Biochemist: The target is a dinitrogenase iron-molybdenum cofactor biosynthesis protein from the Terrabacteria group, or possibly one domain of it: MRIAIPVQNNTKDTKVSTSFGRSPYFLIFDIKENVTQYIVNTAKDAQGGAGIKASQIIIDNKADVVITPQCGNNAYEVLKEAGIEVLESKGDIVEKNIIYYQNQKLNSLTDVHAGFHGAK

The starting binder is a nanobody: QVQLVESGGGSVQAGGSLRLSCAASGTSVSNFRKGWFRQAPGKEREGVAALSPDGGTTYYADSVKGRFTVSLDNAKNTVYLQMNSLKPEDTALYYCAAVYTIFDIGLDPEDYAYWGQGTQVTVSA

Modelled complex:
Amino acid sequence: MRIAIPVQNNTKDTKVSTSFGRSPYFLIFDIKENVTQYIVNTAKDAQGGAGIKASQIIIDNKADVVITPQCGNNAYEVLKEAGIEVLESKGDIVEKNIIYYQNQKLNSLTDVHAGFHGAK
Amino acid sequence: QVQLVESGGGSVQAGGSLRLSCAASGTSVSNFRKGWFRQAPGKEREGVAALSPDGGTTYYADSVKGRFTVSLDNAKNTVYLQMNSLKPEDTALYYCAAVYTIFDIGLDPEDYAYWGQGTQVTVSA
């Protein structure tokens, strides 16, 4: 089980990013191995389609779940078609969201944003 | 599925000792934070002791420091709580709990995800 979270920087005290497609990094937590990785989100500077490109980065990193405050509709569909669960984060504390996931306290992200703010 | 099964509860006189065991299955105990919690009738569940994933860091409630010791046996995939100098106020249902975590966390029950069914400890005056 690998959990992906958009994050603001690559440090232990990082916070959940308010942007999925243009977050600076993705945190990948592998529960089985108890291993954390920070992946540079190369999609953040895309001219368009940042959300879709970020979704491909998530897929390439073998995530099973994404925890994010928001996600564009096209990005959401890419993740869902790849069998990746997309959950709405609660607050910006990364560790709390990982605990909430394990306690089944996170809801599916159902309020996706159409064409997130110009991205395709 | 992570499953936790407690054992070793029972009745003992004040000043006595008990050793609780928590057998884990579905994962290695070295991969998650684990701890012991207790709930007396009419009270909120409270943290007793906790152990980091690698066993290197321990936490104790002030009420049990110096009397209780948490430990880990990786070969048996089991967590122990050694309870010495027991008092009547230690009477409670004792739970083993676990969570996967990136950072150290304390004894807040809301920070734990996987729970056993509990084992009763009764300490008579």
């Amino acid at each position: 089980m690998r959990i992906a979270i958009p994050v603001q920087n690559n440090t232990k005290d990082t916070k959940v990013s308010t942007s999925f497609g243009r977050s600076p990094y993705f945190l990948i937590f592998d529960i089985k191995e108890n291993v954390t990785q920070y992946i540079v989100n190369t999609a953040k500077d895309a001219q368009g389609g940042a959300g879709i490109k970020a979704s491909q980065i998530i897929i390439d990193n073998k995530a099973d779940v994404v925890i994010t405050p928001q996600c564009g509709n096209n990005a959401y569909e890419v993740l869902k078609e790849a069998g990746i669960e997309v959950l709405e984060s609660k607050g910006d504390i990364v560790e709390k969201n990982i605990i909430y996931y394990q306690n089944q306290k996170l809801n599916s992200l159902t309020d996706v944003h159409a064409g997130f703010h110009g991205a395709k | 599925q992570v499953q936790l099964v407690e054992s070793g509860g029972g009745s003992v006189q004040a000043g006595g000792s008990l050793r609780l065991s928590c057998a884990a299955s579905g994962t290695s105990v070295s991969n998650f934070r684990k701890g012991w919690f207790r709930q007396a009738p009419g009270k909120e569940r409270e943290g007793v002791a906790a152990l980091s994933p690698d066993g290197g860091t321990t936490y104790y409630a002030d009420s049990v420091k110096g009397r209780f010791t948490v430990s880990l046996d990786n070969a048996k995939n089991t967590v122990y709580l050694q309870m010495n100098s027991l008092k009547p106020e230690d009477t409670a249902l004792y739970y083993c709990a676990a969570v996967y975590t990136i950072f150290d966390i304390g004894l807040d029950p809301e920070d734990y995800a996987y729970w056993g069914q509990g084992t009763q400890v009764t300490v008579s005056a």

Where do they meet?

Structural biologist: On a target surface combining strand residues L27, F29, N34 and T36 with helical residues, including I31, K32, E95, I98, I99, Q102 and N103. The nanobody reaches it mainly through CDR3. Numbering runs sequentially along each chain, without an antibody scheme. Every structure and every effect on binding here comes from computation, not experiment.

Biochemist: What does P53->N, in the binder's CDR2, do to the interaction?

Structural biologist: Nothing notable; the predicted interaction holds. Proline only grazes the target's N34, and asparagine does the same despite its capacity to hydrogen bond. The starting design remains the current lead.

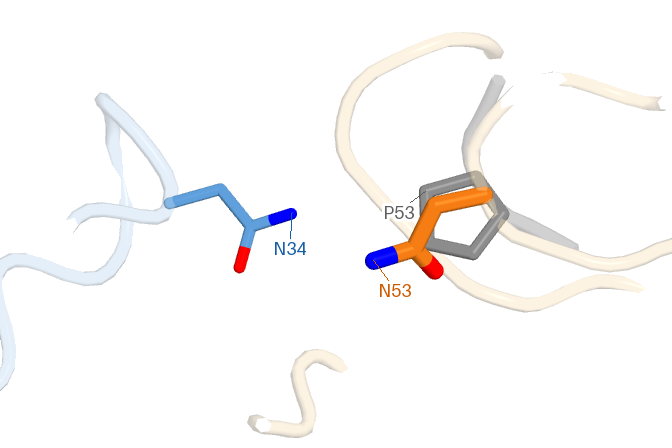
P53->N beside the target's N34, with the old side chain gray, the new one orange and target residues blue. Dashes in these pictures mark polar contacts in a single prediction; the description keeps to bonds found in a majority of the models.

Biochemist: Would Y100->H, in CDR3, leave it binding any differently from the current lead?

Structural biologist: Yes, more weakly by prediction, so tyrosine stays. It rests against the target's F29, I31 and Q102, and its backbone hydrogen bonds to Q102. With histidine there is no reliable model of the complex. A smaller, more polar ring probably covers that largely hydrophobic patch less well.

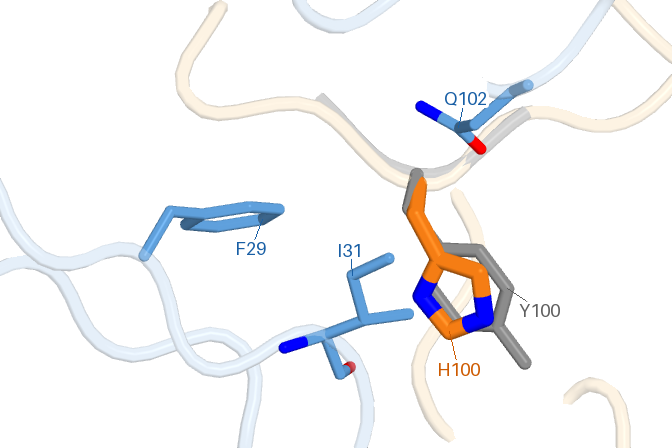
Y100->H with the target's F29, I31 and Q102.

Biochemist: I'm tempted to drop N31->T, in CDR1. Would I miss a better binder?

Structural biologist: No, it is expected to bind about the same, and the lead stands. Asparagine hydrogen bonds to the backbone of the target's K32, whereas threonine only brushes K32 and N34. Elsewhere, binder Y114 gains contact with target Q102, while binder F103 loses its backbone bond to target E95. These changes may roughly cancel.

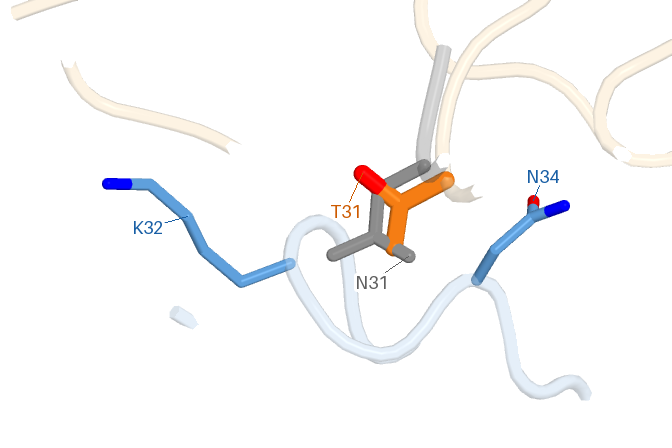
N31->T with the target's K32 and N34.

Biochemist: Does T101->A, in CDR3, bind less well than the current lead?

Structural biologist: No, it is predicted to bind better, and becomes the current lead. Threonine's hydrogen bond to the target's E95 goes, and alanine sits only lightly against F29, N34 and E95. But the binder's neighboring I102 gains packing on target T36 and a backbone bond to E95. The smaller residue may let the loop settle more snugly.

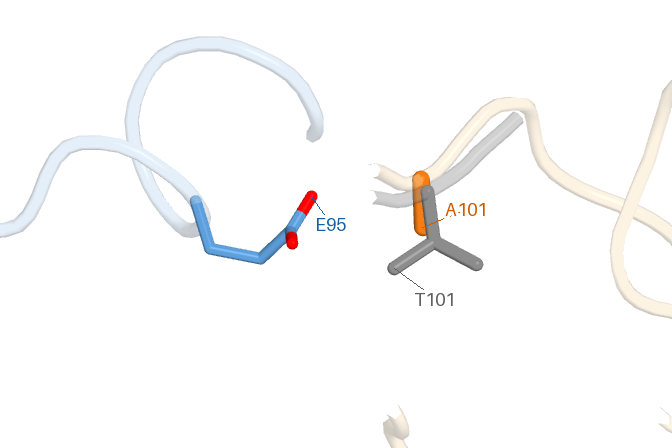
T101->A beside the target's E95.

Biochemist: Tell me what Y112->V, further along CDR3, does to the interaction.

Structural biologist: It loosens the predicted interaction greatly and is discarded. Y112 hydrogen bonds to the target's N103 through its backbone, which valine could also do, yet the mutant cannot be placed with confidence. The contacts don't explain that; perhaps the ring supports the loop's shape.

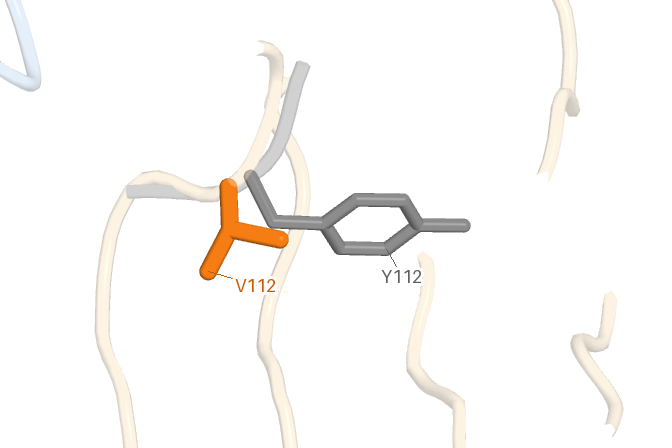
Y112->V laid onto the earlier design's pose, with no target residue close enough to draw.

Biochemist: Back in CDR1, would N31->E change binding?

Structural biologist: Yes, the prediction is weaker, so asparagine stays. Its bond to the backbone of target K32 disappears, and glutamate merely skims I31 and K32, forming no salt bridge with the lysine. Threonine gives up that bond without a net penalty, so glutamate's length or charge is the likelier problem.

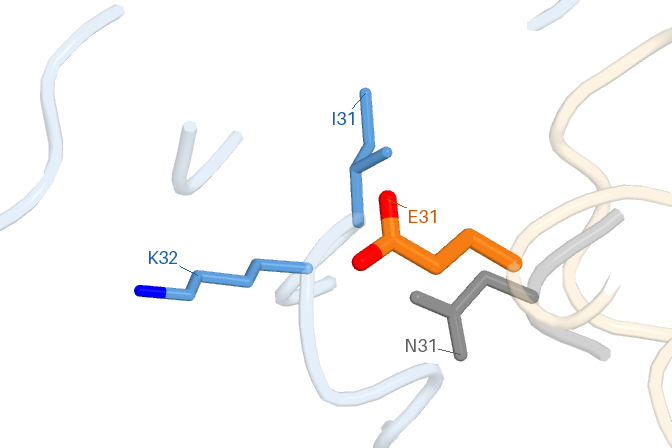
N31->E with the target's I31 and K32.

Biochemist: Suppose I skip the mutant pairing P53->N in CDR2 with D111->N in CDR3. Would I miss a better binder?

Structural biologist: Yes, keep it; it binds better in the model, and both edits enter the current lead. Binder N53 now hydrogen bonds to target N34, which proline hardly reaches. At 111, a salt bridge to target K96 becomes a hydrogen bond, while packing on target I99 persists. Binder I102 loses its packing on T36, and F103 its packing on E95. P53->N alone is neutral in the starting design, but D111->N is never seen alone, so neither can take the credit.

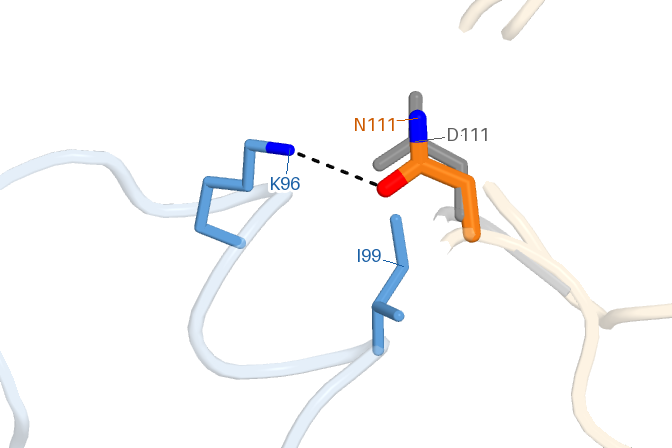
D111->N with the target's K96 and I99.

Biochemist: Is A101->H, in CDR3, a weaker binder than the current lead?

Structural biologist: Yes, much weaker by prediction, and alanine is retained. Its light contact with the target's F29, N34 and E95 gives way to a complex with no dependable pose. Since alanine also beats threonine, I infer there is little room here.

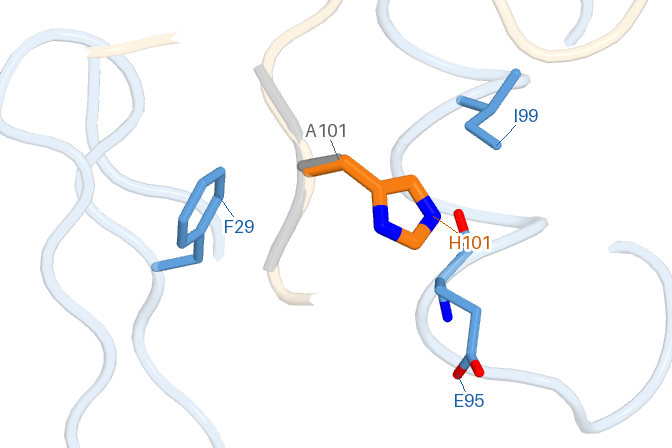
A101->H with the target's F29, E95 and I99.

Biochemist: What is the effect of V99->E, near the start of CDR3?

Structural biologist: The computed interaction loosens sharply, so the lead is unchanged. Binder V99 just reaches the target's I99 and Q102; with glutamate, the placement becomes uncertain. Burying a charge beside the target's isoleucine would plausibly be costly.

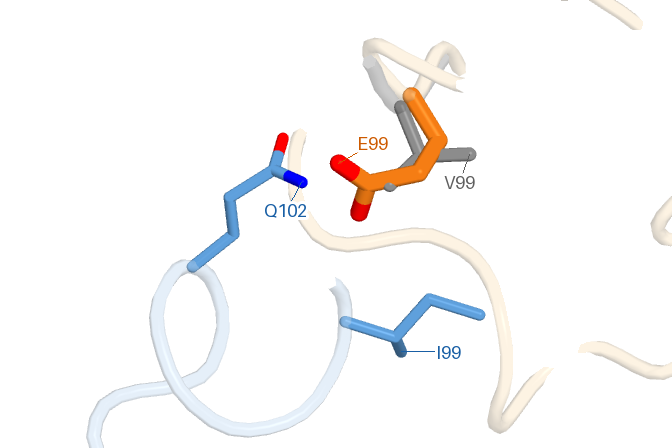
V99->E laid onto the earlier design's pose, with the target's I99 and Q102.

Biochemist: Would I102->W, also in CDR3, bind any differently?

Structural biologist: Yes, more strongly in the prediction, making it the current lead. Isoleucine lies against the target's L27, F29 and I98. Tryptophan keeps these and adds T36 and V94, spanning strands and helix. Binder F103 exchanges its contact with target K12 for packing on E95, I98 and I99. The backbone bonds from binder positions 102 and 103 to E95 are lost, as is N111's bond to K96, so broader hydrophobic coverage seems to outweigh them.

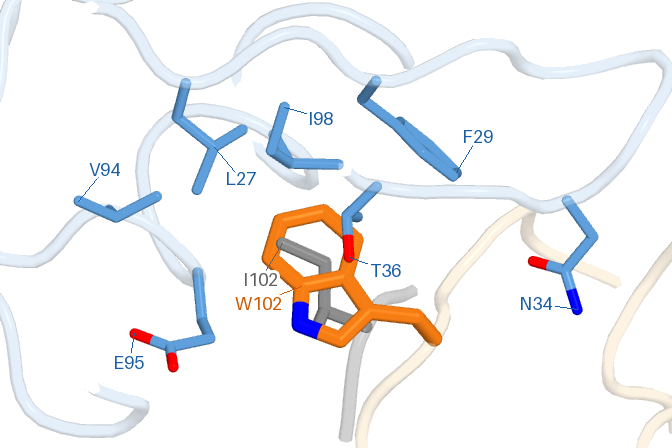
I102->W among the target's L27, F29, N34, T36, V94, E95 and I98.

Biochemist: If I leave out Y100->S with A113->Q, both in CDR3, do I lose a better binder?

Structural biologist: No, drop it; predicted binding declines steeply. In the lead, Y100 covers the target's F29, I31 and Q102, and A113 sits against Q102. The double mutant has no trustworthy pose. Losing the ring is a reasonable suspect, given the histidine result, but glutamine could also crowd Q102, and the two effects can't be separated.

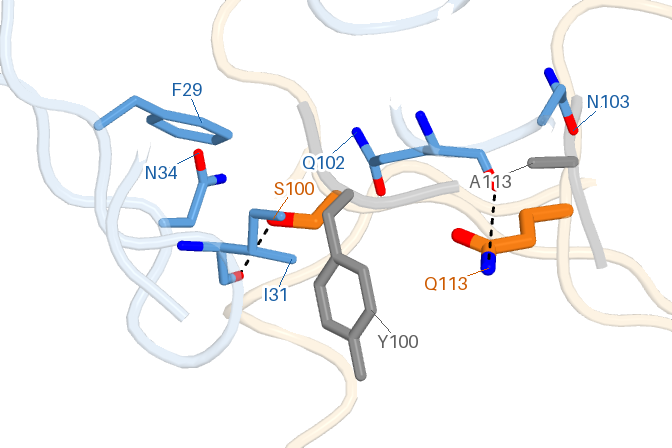
Y100->S and A113->Q with the target's F29, I31, N34, Q102 and N103.

Biochemist: Does N53->S in CDR2, together with Y112->T in CDR3, bind less well than the current lead?

Structural biologist: Yes, far less well by prediction, and neither edit is kept. In this lead, N53 only grazes target N34, while Y112 still makes its backbone bond to target N103. The mutant's position is unresolved. Threonine is small and beta-branched like valine, which casts suspicion on 112 without clearing the serine.

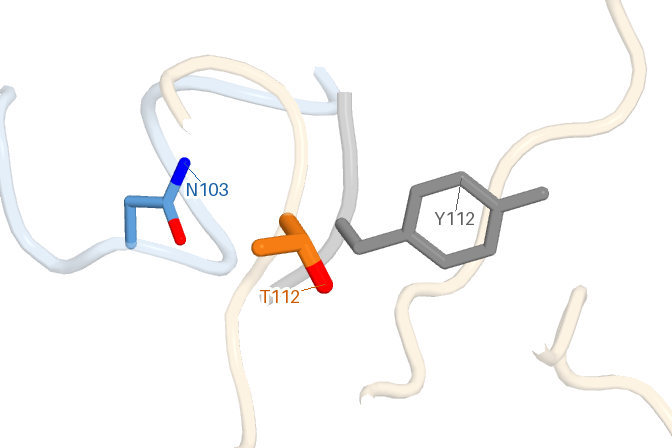
Y112->T beside the target's N103.

Biochemist: What does V99->I, in CDR3, do to the interaction?

Structural biologist: It tightens the modelled interaction and gives us a new current lead. Valine by now only brushes the target's Q102, whereas isoleucine packs against both Q102 and the target's own I99. The extra carbon probably closes a small gap, and without the charge that glutamate brings.

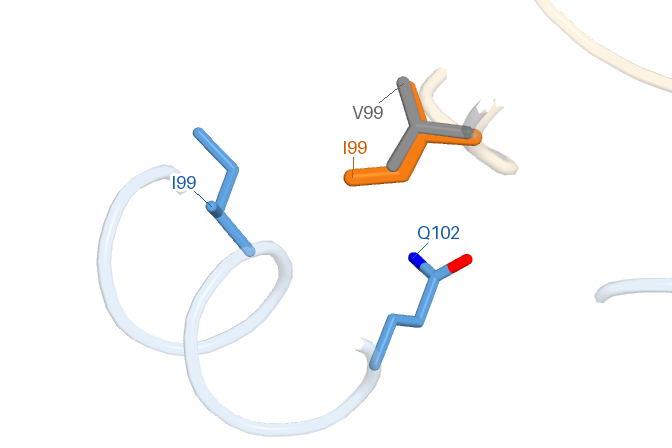
V99->I with the target's I99 and Q102.

Biochemist: Would F103->I, in CDR3, alter binding?

Structural biologist: Yes, it is predicted to be far weaker, so phenylalanine stays. That ring lies across the target's helical E95, I98 and I99, and the isoleucine mutant finds no convincing pose. Hydrophobicity alone seems insufficient; the flat shape may matter.

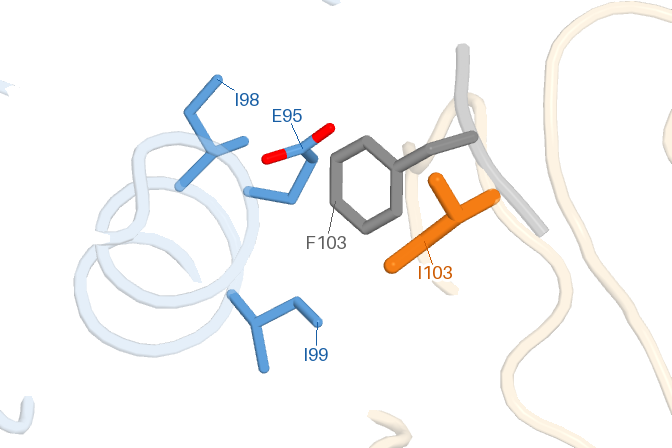
F103->I with the target's E95, I98 and I99.

Biochemist: Would passing over F103->Y cost me a better binder?

Structural biologist: No, expected binding falls a long way, and the lead stands. Tyrosine still packs on target E95 and hydrogen bonds to its backbone, and binder Y114 picks up target Q102. But the contacts with I98 and I99 vanish. Accommodating the hydroxyl may shift the ring off those isoleucines.

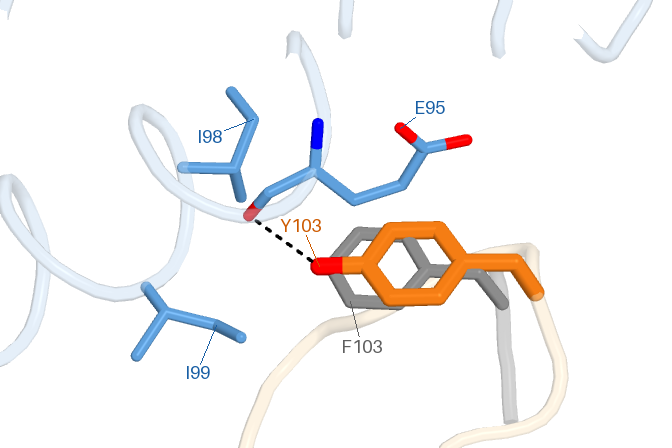
F103->Y with the target's E95, I98 and I99.

Biochemist: Does F103->L bind less well than the current lead?

Structural biologist: Yes, much less well as modelled, so it isn't kept. Leucine touches target E95 and bonds to it through its own backbone, but also misses I98 and I99. The interface rearranges: binder N31 gains a backbone bond to target N34, A101 packs on E95, and W102 trades T36 for K12, while Y112 loses its bond to N103. Of the residues tried at 103, only phenylalanine is seen covering both isoleucines.

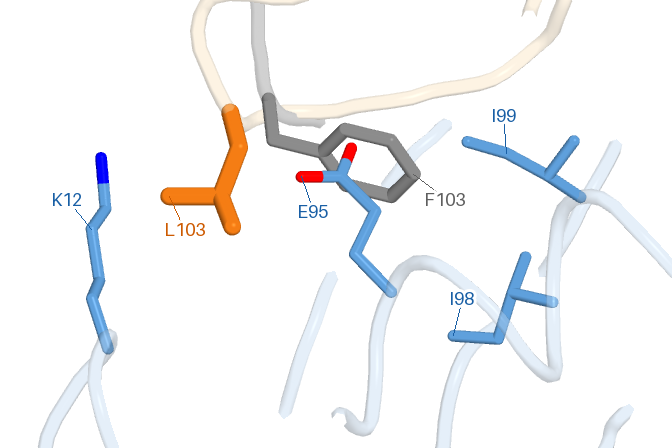
F103->L with the target's K12, E95, I98 and I99.

Biochemist: Which design comes out best overall?

Structural biologist: The one carrying P53->N, V99->I, T101->A, I102->W and D111->N. It has a confidently modelled interface and is predicted to bind far better than the start. Its sequence is: QVQLVESGGGSVQAGGSLRLSCAASGTSVSNFRKGWFRQAPGKEREGVAALSNDGGTTYYADSVKGRFTVSLDNAKNTVYLQMNSLKPEDTALYYCAAIYAWFDIGLDPENYAYWGQGTQVTVSA

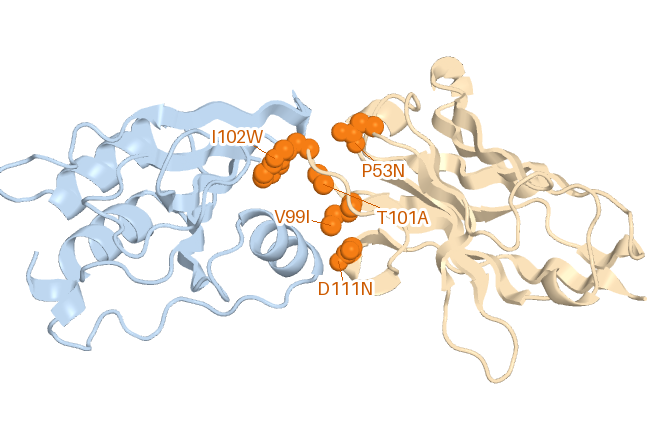
The whole final complex, with the target pale blue, the binder pale orange and side chains that differ from the start as orange spheres.

Biochemist: So what does this target want from a binder?

Structural biologist: The predictions favor a closely fitted, hydrophobic CDR3. They favor isoleucine at binder 99 against the target's I99 and Q102, tyrosine at 100 over F29, I31 and Q102, and a small alanine at 101. At 102 they favor a broad tryptophan across L27, F29, T36, V94 and I98, and at 103 phenylalanine on E95, I98 and I99. Binder I105 and N111 also lean on target I99, and A113 on Q102. Tyrosine is worth keeping at 112, although its modelled contact with N103 uses only the backbone.

At the rim, binder N31 bonds to the backbone of target K32, and N53 to N34, but that latter bond comes and goes between models, and the asparagines at 53 and 111 are supported only as a pair. The predictions argue against glutamate at 31 or 99, bulk at 101, smaller residues at 100 or 112, and even conservative replacements at 103. They also caution against protecting every hydrogen bond, since several are given up here as packing and predicted binding improve.